User: The target is a nucleotidyltransferase from Calothrix.

Target sequence: MNSVISDNHIKALKQIIPIFHQNNITYRITGGLAGNLYGSQWLLHDIDIEVAQKDMNKIEDLFQEYIAIALMRLVDDEFDLRIMTLEIEHIDVEINQAEEAFVFHNDLAVPLNHDLSIFNLIIFEKLELRVQPLDEIIKDKELIGRKKDLVDLRQLQENF

Starting minibinder: MPRWRRMVRRLRNGANSRQSPEERRQMLIGIYESLLALYVRRGGTDPELYAEIREAYLDALAA

Computed backbone of the complex, before any changes:
Amino acid sequence: MNSVISDNHIKALKQIIPIFHQNNITYRITGGLAGNLYGSQWLLHDIDIEVAQKDMNKIEDLFQEYIAIALMRLVDDEFDLRIMTLEIEHIDVEINQAEEAFVFHNDLAVPLNHDLSIFNLIIFEKLELRVQPLDEIIKDKELIGRKKDLVDLRQLQENF
Amino acid sequence: MPRWRRMVRRLRNGANSRQSPEERRQMLIGIYESLLALYVRRGGTDPELYAEIREAYLDALAA
Repeated sequence: MNSVISDNHIKALKQIIPIFHQNNITYRITGGLAGNLYGSQWLLHDIDIEVAQKDMNKIEDLFQEYIAIALMRLVDDEFDLRIMTLEIEHIDVEINQAEEAFVFHNDLAVPLNHDLSIFNLIIFEKLELRVQPLDEIIKDKELIGRKKDLVDLRQLQENF
Repeated sequence: MPRWRRMVRRLRNGANSRQSPEERRQMLIGIYESLLALYVRRGGTDPELYAEIREAYLDALAA
């Protein structure tokens, strides 16, 4: 039982993932949902998906009715990347471009250099999900400095 | 909508050399317009959040 992934999260995924597969979108589930799929108990708010640059405009067209924040370059205190935000089933879905993405570490922009061809396949609610590898999630969080998440993830890693 | 409150505060606290002042201004205007429109479309019930987004938006416009 995973009480942190709600019915609305599942409904949102069921509206997104089949369309991604039908349109050959190159993607990986990331962020809190990815952690939950490996067994974390983090409270899940939004759905994070990284996708290939070549697919960003197609996704924006396919999901036009759900757009909350149109595709743009976002620079905040943690990231410099291209991203769009959808709202589906009252869930925020953040879709970020994997290429040319940077994270700030000690006030310097460090390229993430994510390779979308590397993923774990996880079956969830009859959906076949491409998920960011757990060891990569841990490395990203170490780089960002989100230390509270790391203890839980390292314990999950020991069990794989 | 608690996530939007965190986003607005992170944007207001952020400063960086990766954007010109005008690039950052245009980014902020776009984000805040989207959030205000979405708030209204969703029938928002958090007037403090709305005011916080609106204040940030007006600051960006005036910059």

All structures and outcomes here are computed predictions, with no binding measurements behind them.

What does the binder substitution R42->M do?

Model: Predicted binding is sharply reduced. R42, in the binder's second helix, forms a salt bridge with target E87, and the methionine version has no reliable placement on the target. Losing the charge is a likely cause.

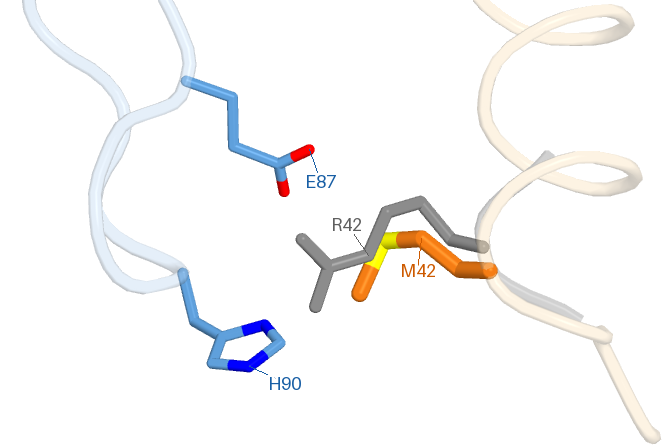
R42->M overlaid on the earlier pose near target E87 and H90, with the old side chain gray, the new one orange and target residues blue. Throughout, dashed lines are the polar contacts of just the one model drawn; the text goes by what most predictions agree on, which may be fewer bonds.

User: What about R10->Y + R18->Q + Q19->P + L38->F?

Model: The modelled interface deteriorates badly, leaving no dependable pose. The candidate gives up R10's salt bridges to target D76, D77 and E78, and R18's to D80. It also alters the residues lying against target V75 and A68, so no single substitution can be blamed.

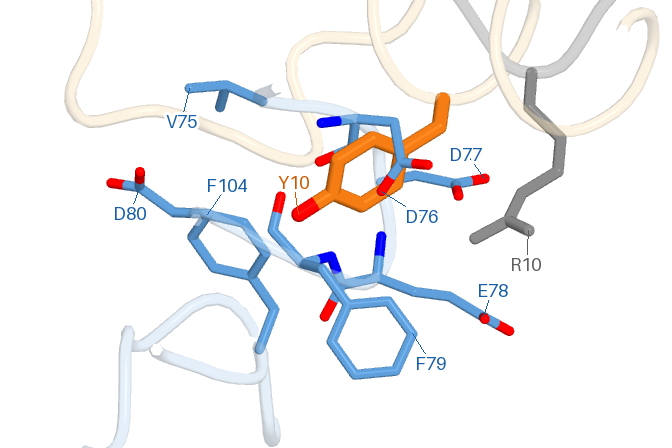
R10->Y overlaid on the earlier pose near target D76, D77 and E78.

User: And R42->Y alone?

Model: This is expected to be a much weaker binder, with an uncertain position on the target. Tyrosine can donate a hydrogen bond, but like methionine it offers target E87 no opposite charge.

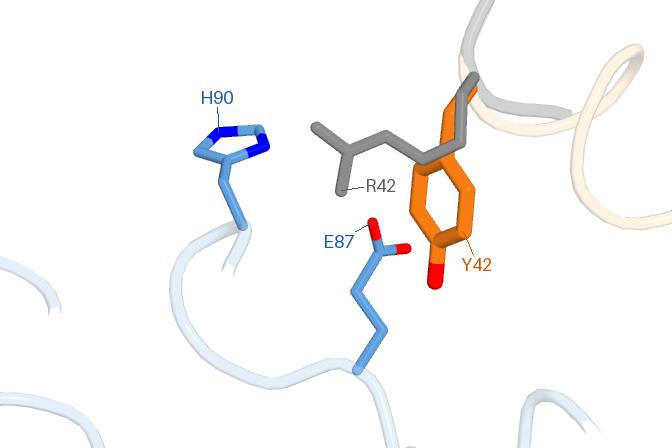
R42->Y overlaid on the earlier pose near target E87 and H90.

User: How does M27->W fare?

Model: The modelled interaction gets far weaker. M27, in the second helix, rests against target M72, L74 and V75, whereas tryptophan yields no trustworthy arrangement. Its rigid rings may be too bulky for a spot that flexible methionine fits.

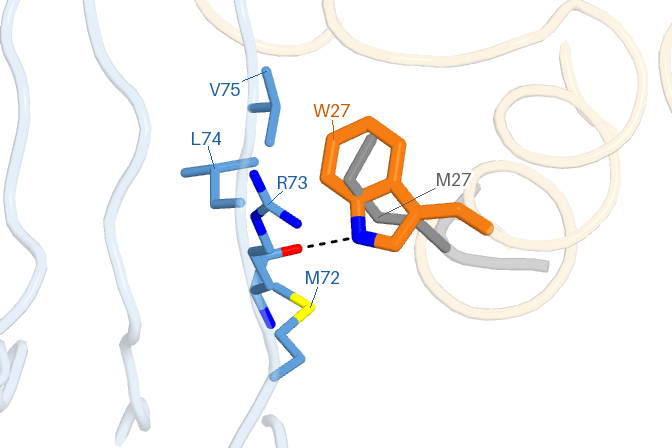
M27->W beside target M72, L74 and V75.

User: What happens with R3->N + R18->W + M27->W + R42->N?

Model: Predicted binding is greatly reduced, and the placement is unreliable. Besides including the unfavorable W27, the candidate removes arginines that pair with target D46 and E94 (R3), D80 (R18) and E87 (R42). Their separate costs are unknown.

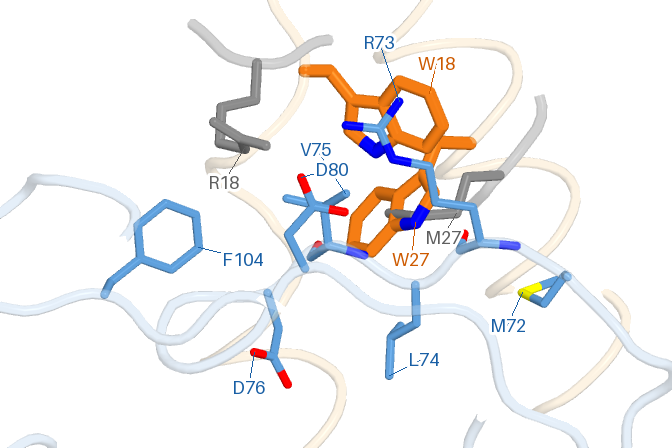
R18->W + M27->W overlaid on the earlier pose near target M72, V75, D80 and F104.

User: What does R10->W do by itself?

Model: The modelled interface deteriorates severely, with no convincing pose. From the first helix, R10 reaches the target's acidic loop of D76, D77 and E78. That attraction, which tryptophan cannot supply, appears to outweigh any repulsion from nearby target R146.

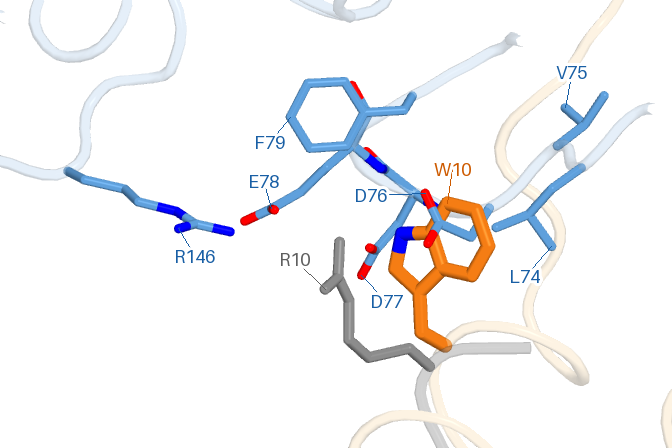
R10->W overlaid on the earlier pose near target D76, D77, E78 and R146.

User: How about R3->Q + N16->M + R18->M + S34->W?

Model: A far weaker binder is expected, again without a credible pose. The salt bridges of R3 and R18 go, and a large ring replaces the small serine against target I69. N16 only grazes target V75. Lost charge and crowding are both plausible causes.

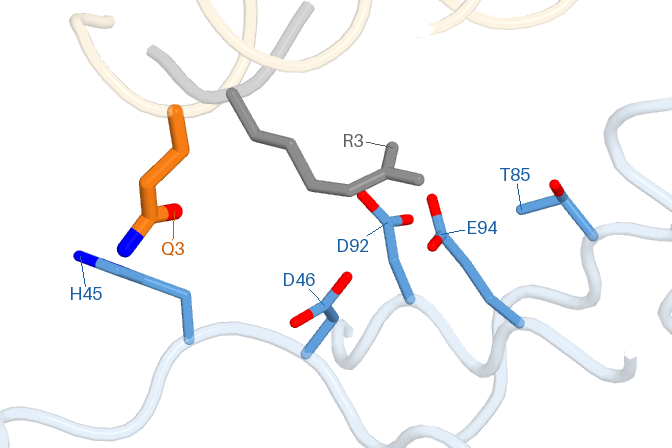
R3->Q overlaid on the earlier pose near target D46, D92 and E94.

User: And M7->I + G30->A + L38->A?

Model: Predicted binding is improved, making this the best design so far. A30 packs against target M72, where glycine had no steady contact, and alanine also generally stabilizes helices. A38 still meets target A68, while I7 remains peripheral.

The binder shifts: M1's backbone hydrogen-bonds to target E87 and R18 pairs with D107, while R3's bridge to E94 and W4's hydrogen bond to D92 disappear. The credit belongs to the combination.

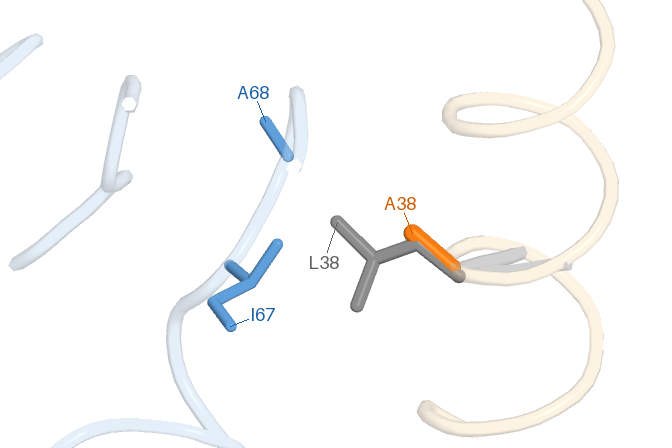
L38->A near target I67 and A68, with the old binder overlaid on the new pose.

User: Building on that, what does L35->F do?

Model: The modelled interaction gets much stronger, and this becomes the best design so far. Local contacts do not explain it: L35, in the second helix, packs against target A68 and I69, which phenylalanine merely brushes. The binder moves, bringing P2 onto target D92 and R3 into a salt bridge with D76, while M1 lets go of E87. The gain may come from that repositioning.

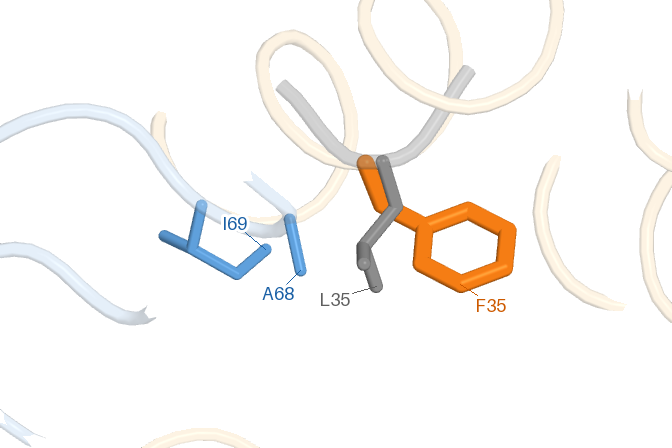
L35->F beside target A68 and I69.

User: What about P2->V + A15->P + Q19->V + F35->L?

Model: The modelled interface improves, so the candidate is carried forward as the best design so far. V2 extends proline's contact with target D92 to A68, T85 and E87. In the loop between the helices, P15 reaches target F104, where alanine had no steady partner, and V19 keeps the contact with V75. The restored L35 sits on target I69.

In the shifted pose, R3 trades target D76 for D46 and M1 regains E87. Added nonpolar packing may account for the gain, though no substitution is isolated.

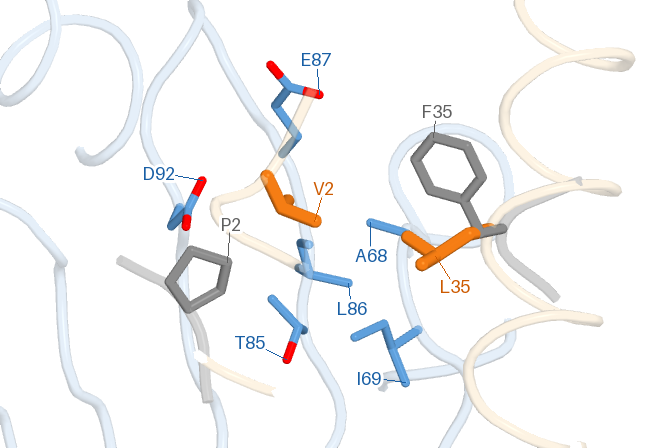
P2->V + F35->L near target A68, I69, T85, E87 and D92, with the old binder overlaid on the new pose.

User: How does M1->Y + R10->L + L11->R + P15->F compare?

Model: Predicted binding is reduced by a wide margin. L10 loses the target's acidic loop, R11 loses leucine's packing on L74, and F15 leaves F104. Y1 keeps the hydrogen bond to target E87, which uses the binder's backbone. The missing charge at position 10 probably contributes, as with tryptophan.

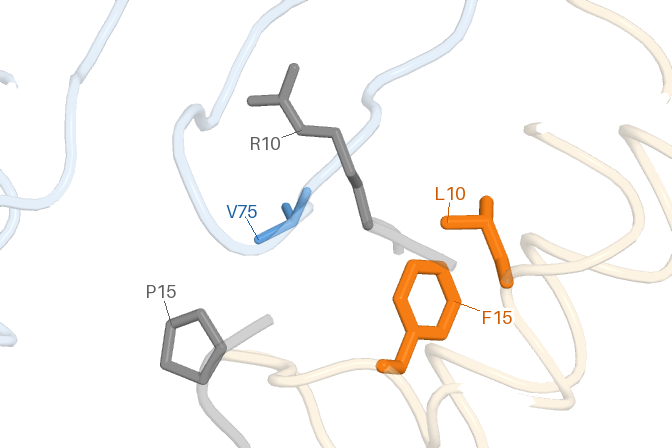
R10->L + P15->F near target V75, with the old binder overlaid on the new pose.

User: And N13->A?

Model: Predicted binding is essentially unchanged, so N13 stays. Either residue at this first-helix position only skims target D77. R3 gains a salt bridge to target D92, without evident benefit.

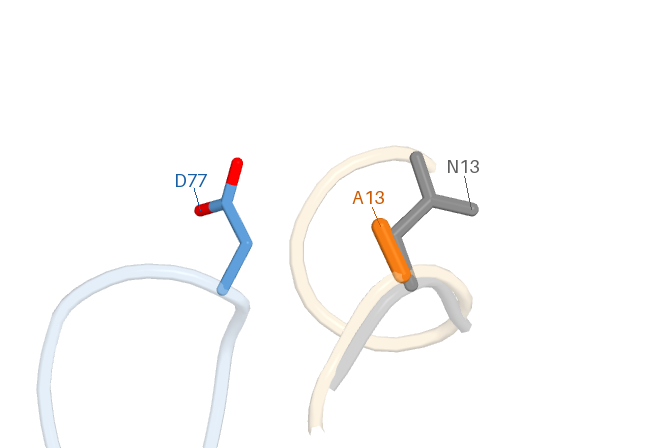
N13->A beside target D77.

User: What comes of L11->R + P15->L + R18->F?

Model: The modelled interaction becomes far weaker. R11 swaps packing on target L74 for salt bridges to D76 and E94, and L15 leaves F104. F18 touches F104 and D107 but cannot form arginine's bridge to D80. The pose shifts, and V2 loses target A68, T85 and E87. The new charge pairs apparently fail to offset these losses.

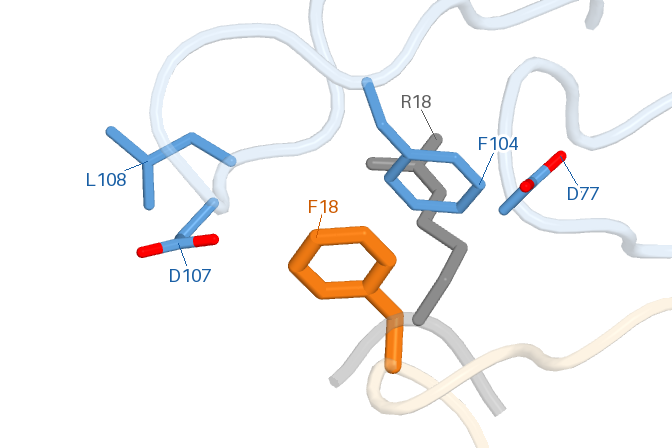
R18->F near target F104 and D107, with the old binder overlaid on the new pose.

User: What about R10->D + R24->K + L35->I?

Model: This is expected to be a much weaker binder. D10 keeps the backbone hydrogen bond with target D77, but puts a negative charge beside D76 and D77, probably turning attraction into repulsion. K24, in the second helix, loses arginine's hydrogen bond to the backbone of target V75. I35 still packs on I69.

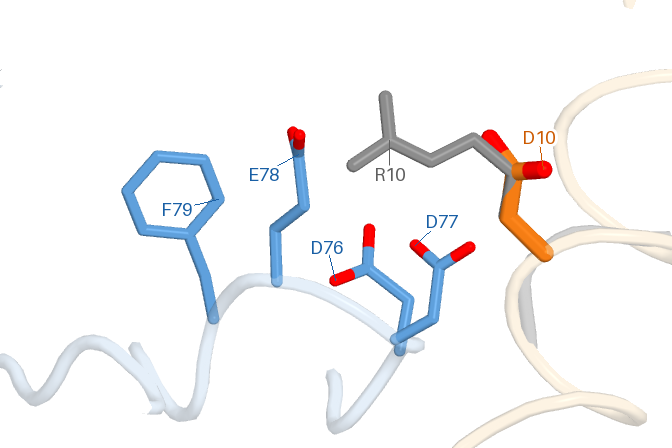
R10->D beside target D76, D77 and E78.

User: What does R42->K do?

Model: The modelled interaction stays about the same, and R42 is retained. Lysine preserves the salt bridge to target E87 while losing arginine's packing on Y66 and hydrogen bonds to the Y66 and I67 backbone. Alongside methionine and tyrosine, tried on the starting design, this suggests that positive charge matters most here.

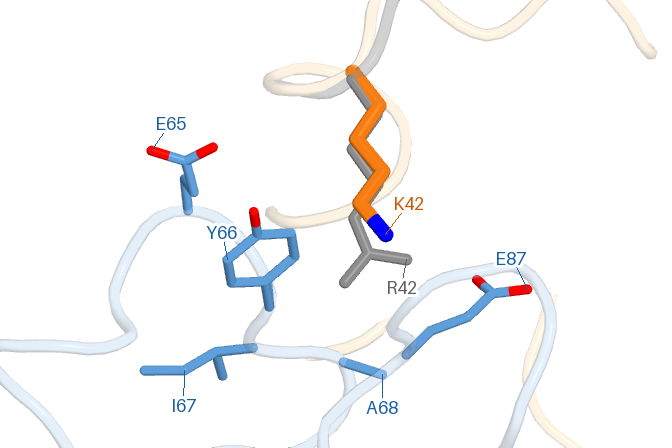
R42->K beside target Y66, I67 and E87.

User: And I7->L + R10->K + P15->H?

Model: The modelled interface deteriorates. K10 still pairs with target D77 and E78 but loses the bridge to D76. L7 packs on target L74 instead of I69. H15 keeps F104 and adds hydrogen bonds to D107 and the D77 backbone, while R18 comes off V75. Lysine may span the acidic loop less well than arginine, but the other substitutions could equally be responsible.

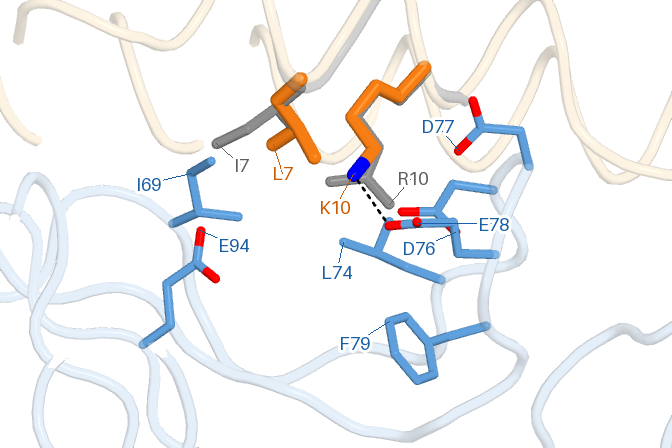
R10->K + I7->L beside target I69, L74, D76, D77 and E78.

User: How does R3->I + L11->V + M27->L + L35->K fare?

Model: Predicted binding is greatly reduced. I3 keeps its backbone bond to target D92 but loses the salt bridge to D46. V11 still meets target L74, whereas L27 leaves M72 and K35 makes only glancing contact with I69. The binder's M1 and V2 lose contacts too. Lost charge and looser packing probably both contribute.

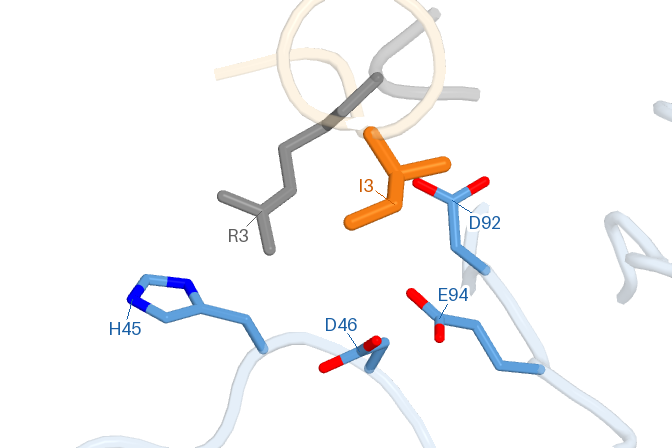
R3->I beside target H45, D46 and D92.

User: Which design is best overall, and what does this target want?

Model: The best carries P2->V + M7->I + A15->P + Q19->V + G30->A + L38->A. It has a confidently modelled interface and is expected to be a much stronger binder than the starting design.

Final sequence: MVRWRRIVRRLRNGPNSRVSPEERRQMLIAIYESLLAAYVRRGGTDPELYAEIREAYLDALAA

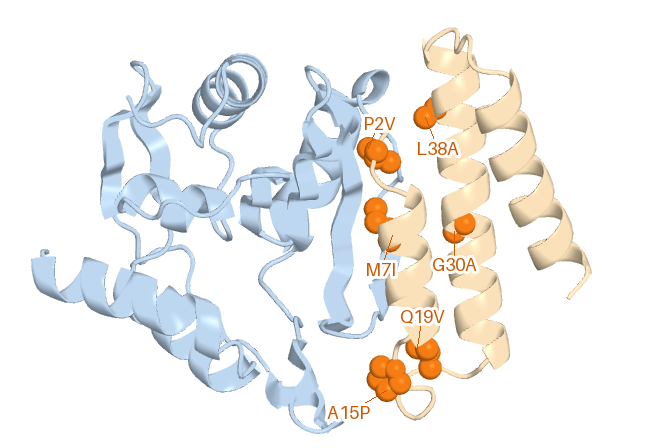
The final complex, with the target pale blue, the binder pale orange and side chains that differ from the start as orange spheres.

The predictions favor nonpolar packing flanked by positive charges. The clearest preferences are arginine at binder position 10 for target D76, D77 and E78, arginine or lysine at 42 for E87, and methionine over tryptophan at 27, against M72 and V75. Binder R3, R18 and R24 also look worth keeping, for target D46, D80 and the V75 backbone, though none was changed alone.

Modest side chains complete the packing: binder I7, I31 and L35 on target I69, L11 on L74, V19 on V75, A30 on M72 and A38 on A68. Binder V2 lies against target T85 and E87, and P15 against F104. Most of these are supported only in combination. Phenylalanine is also favorable at 35 in an earlier design, and position 13 tolerates alanine.

The predictions argue against removing the positive charge at 10 or 42, facing the acidic loop with another acid, or putting a bulky ring at 27. They also caution against trading the packing at 11 and 35 for charged side chains, even when new salt bridges form.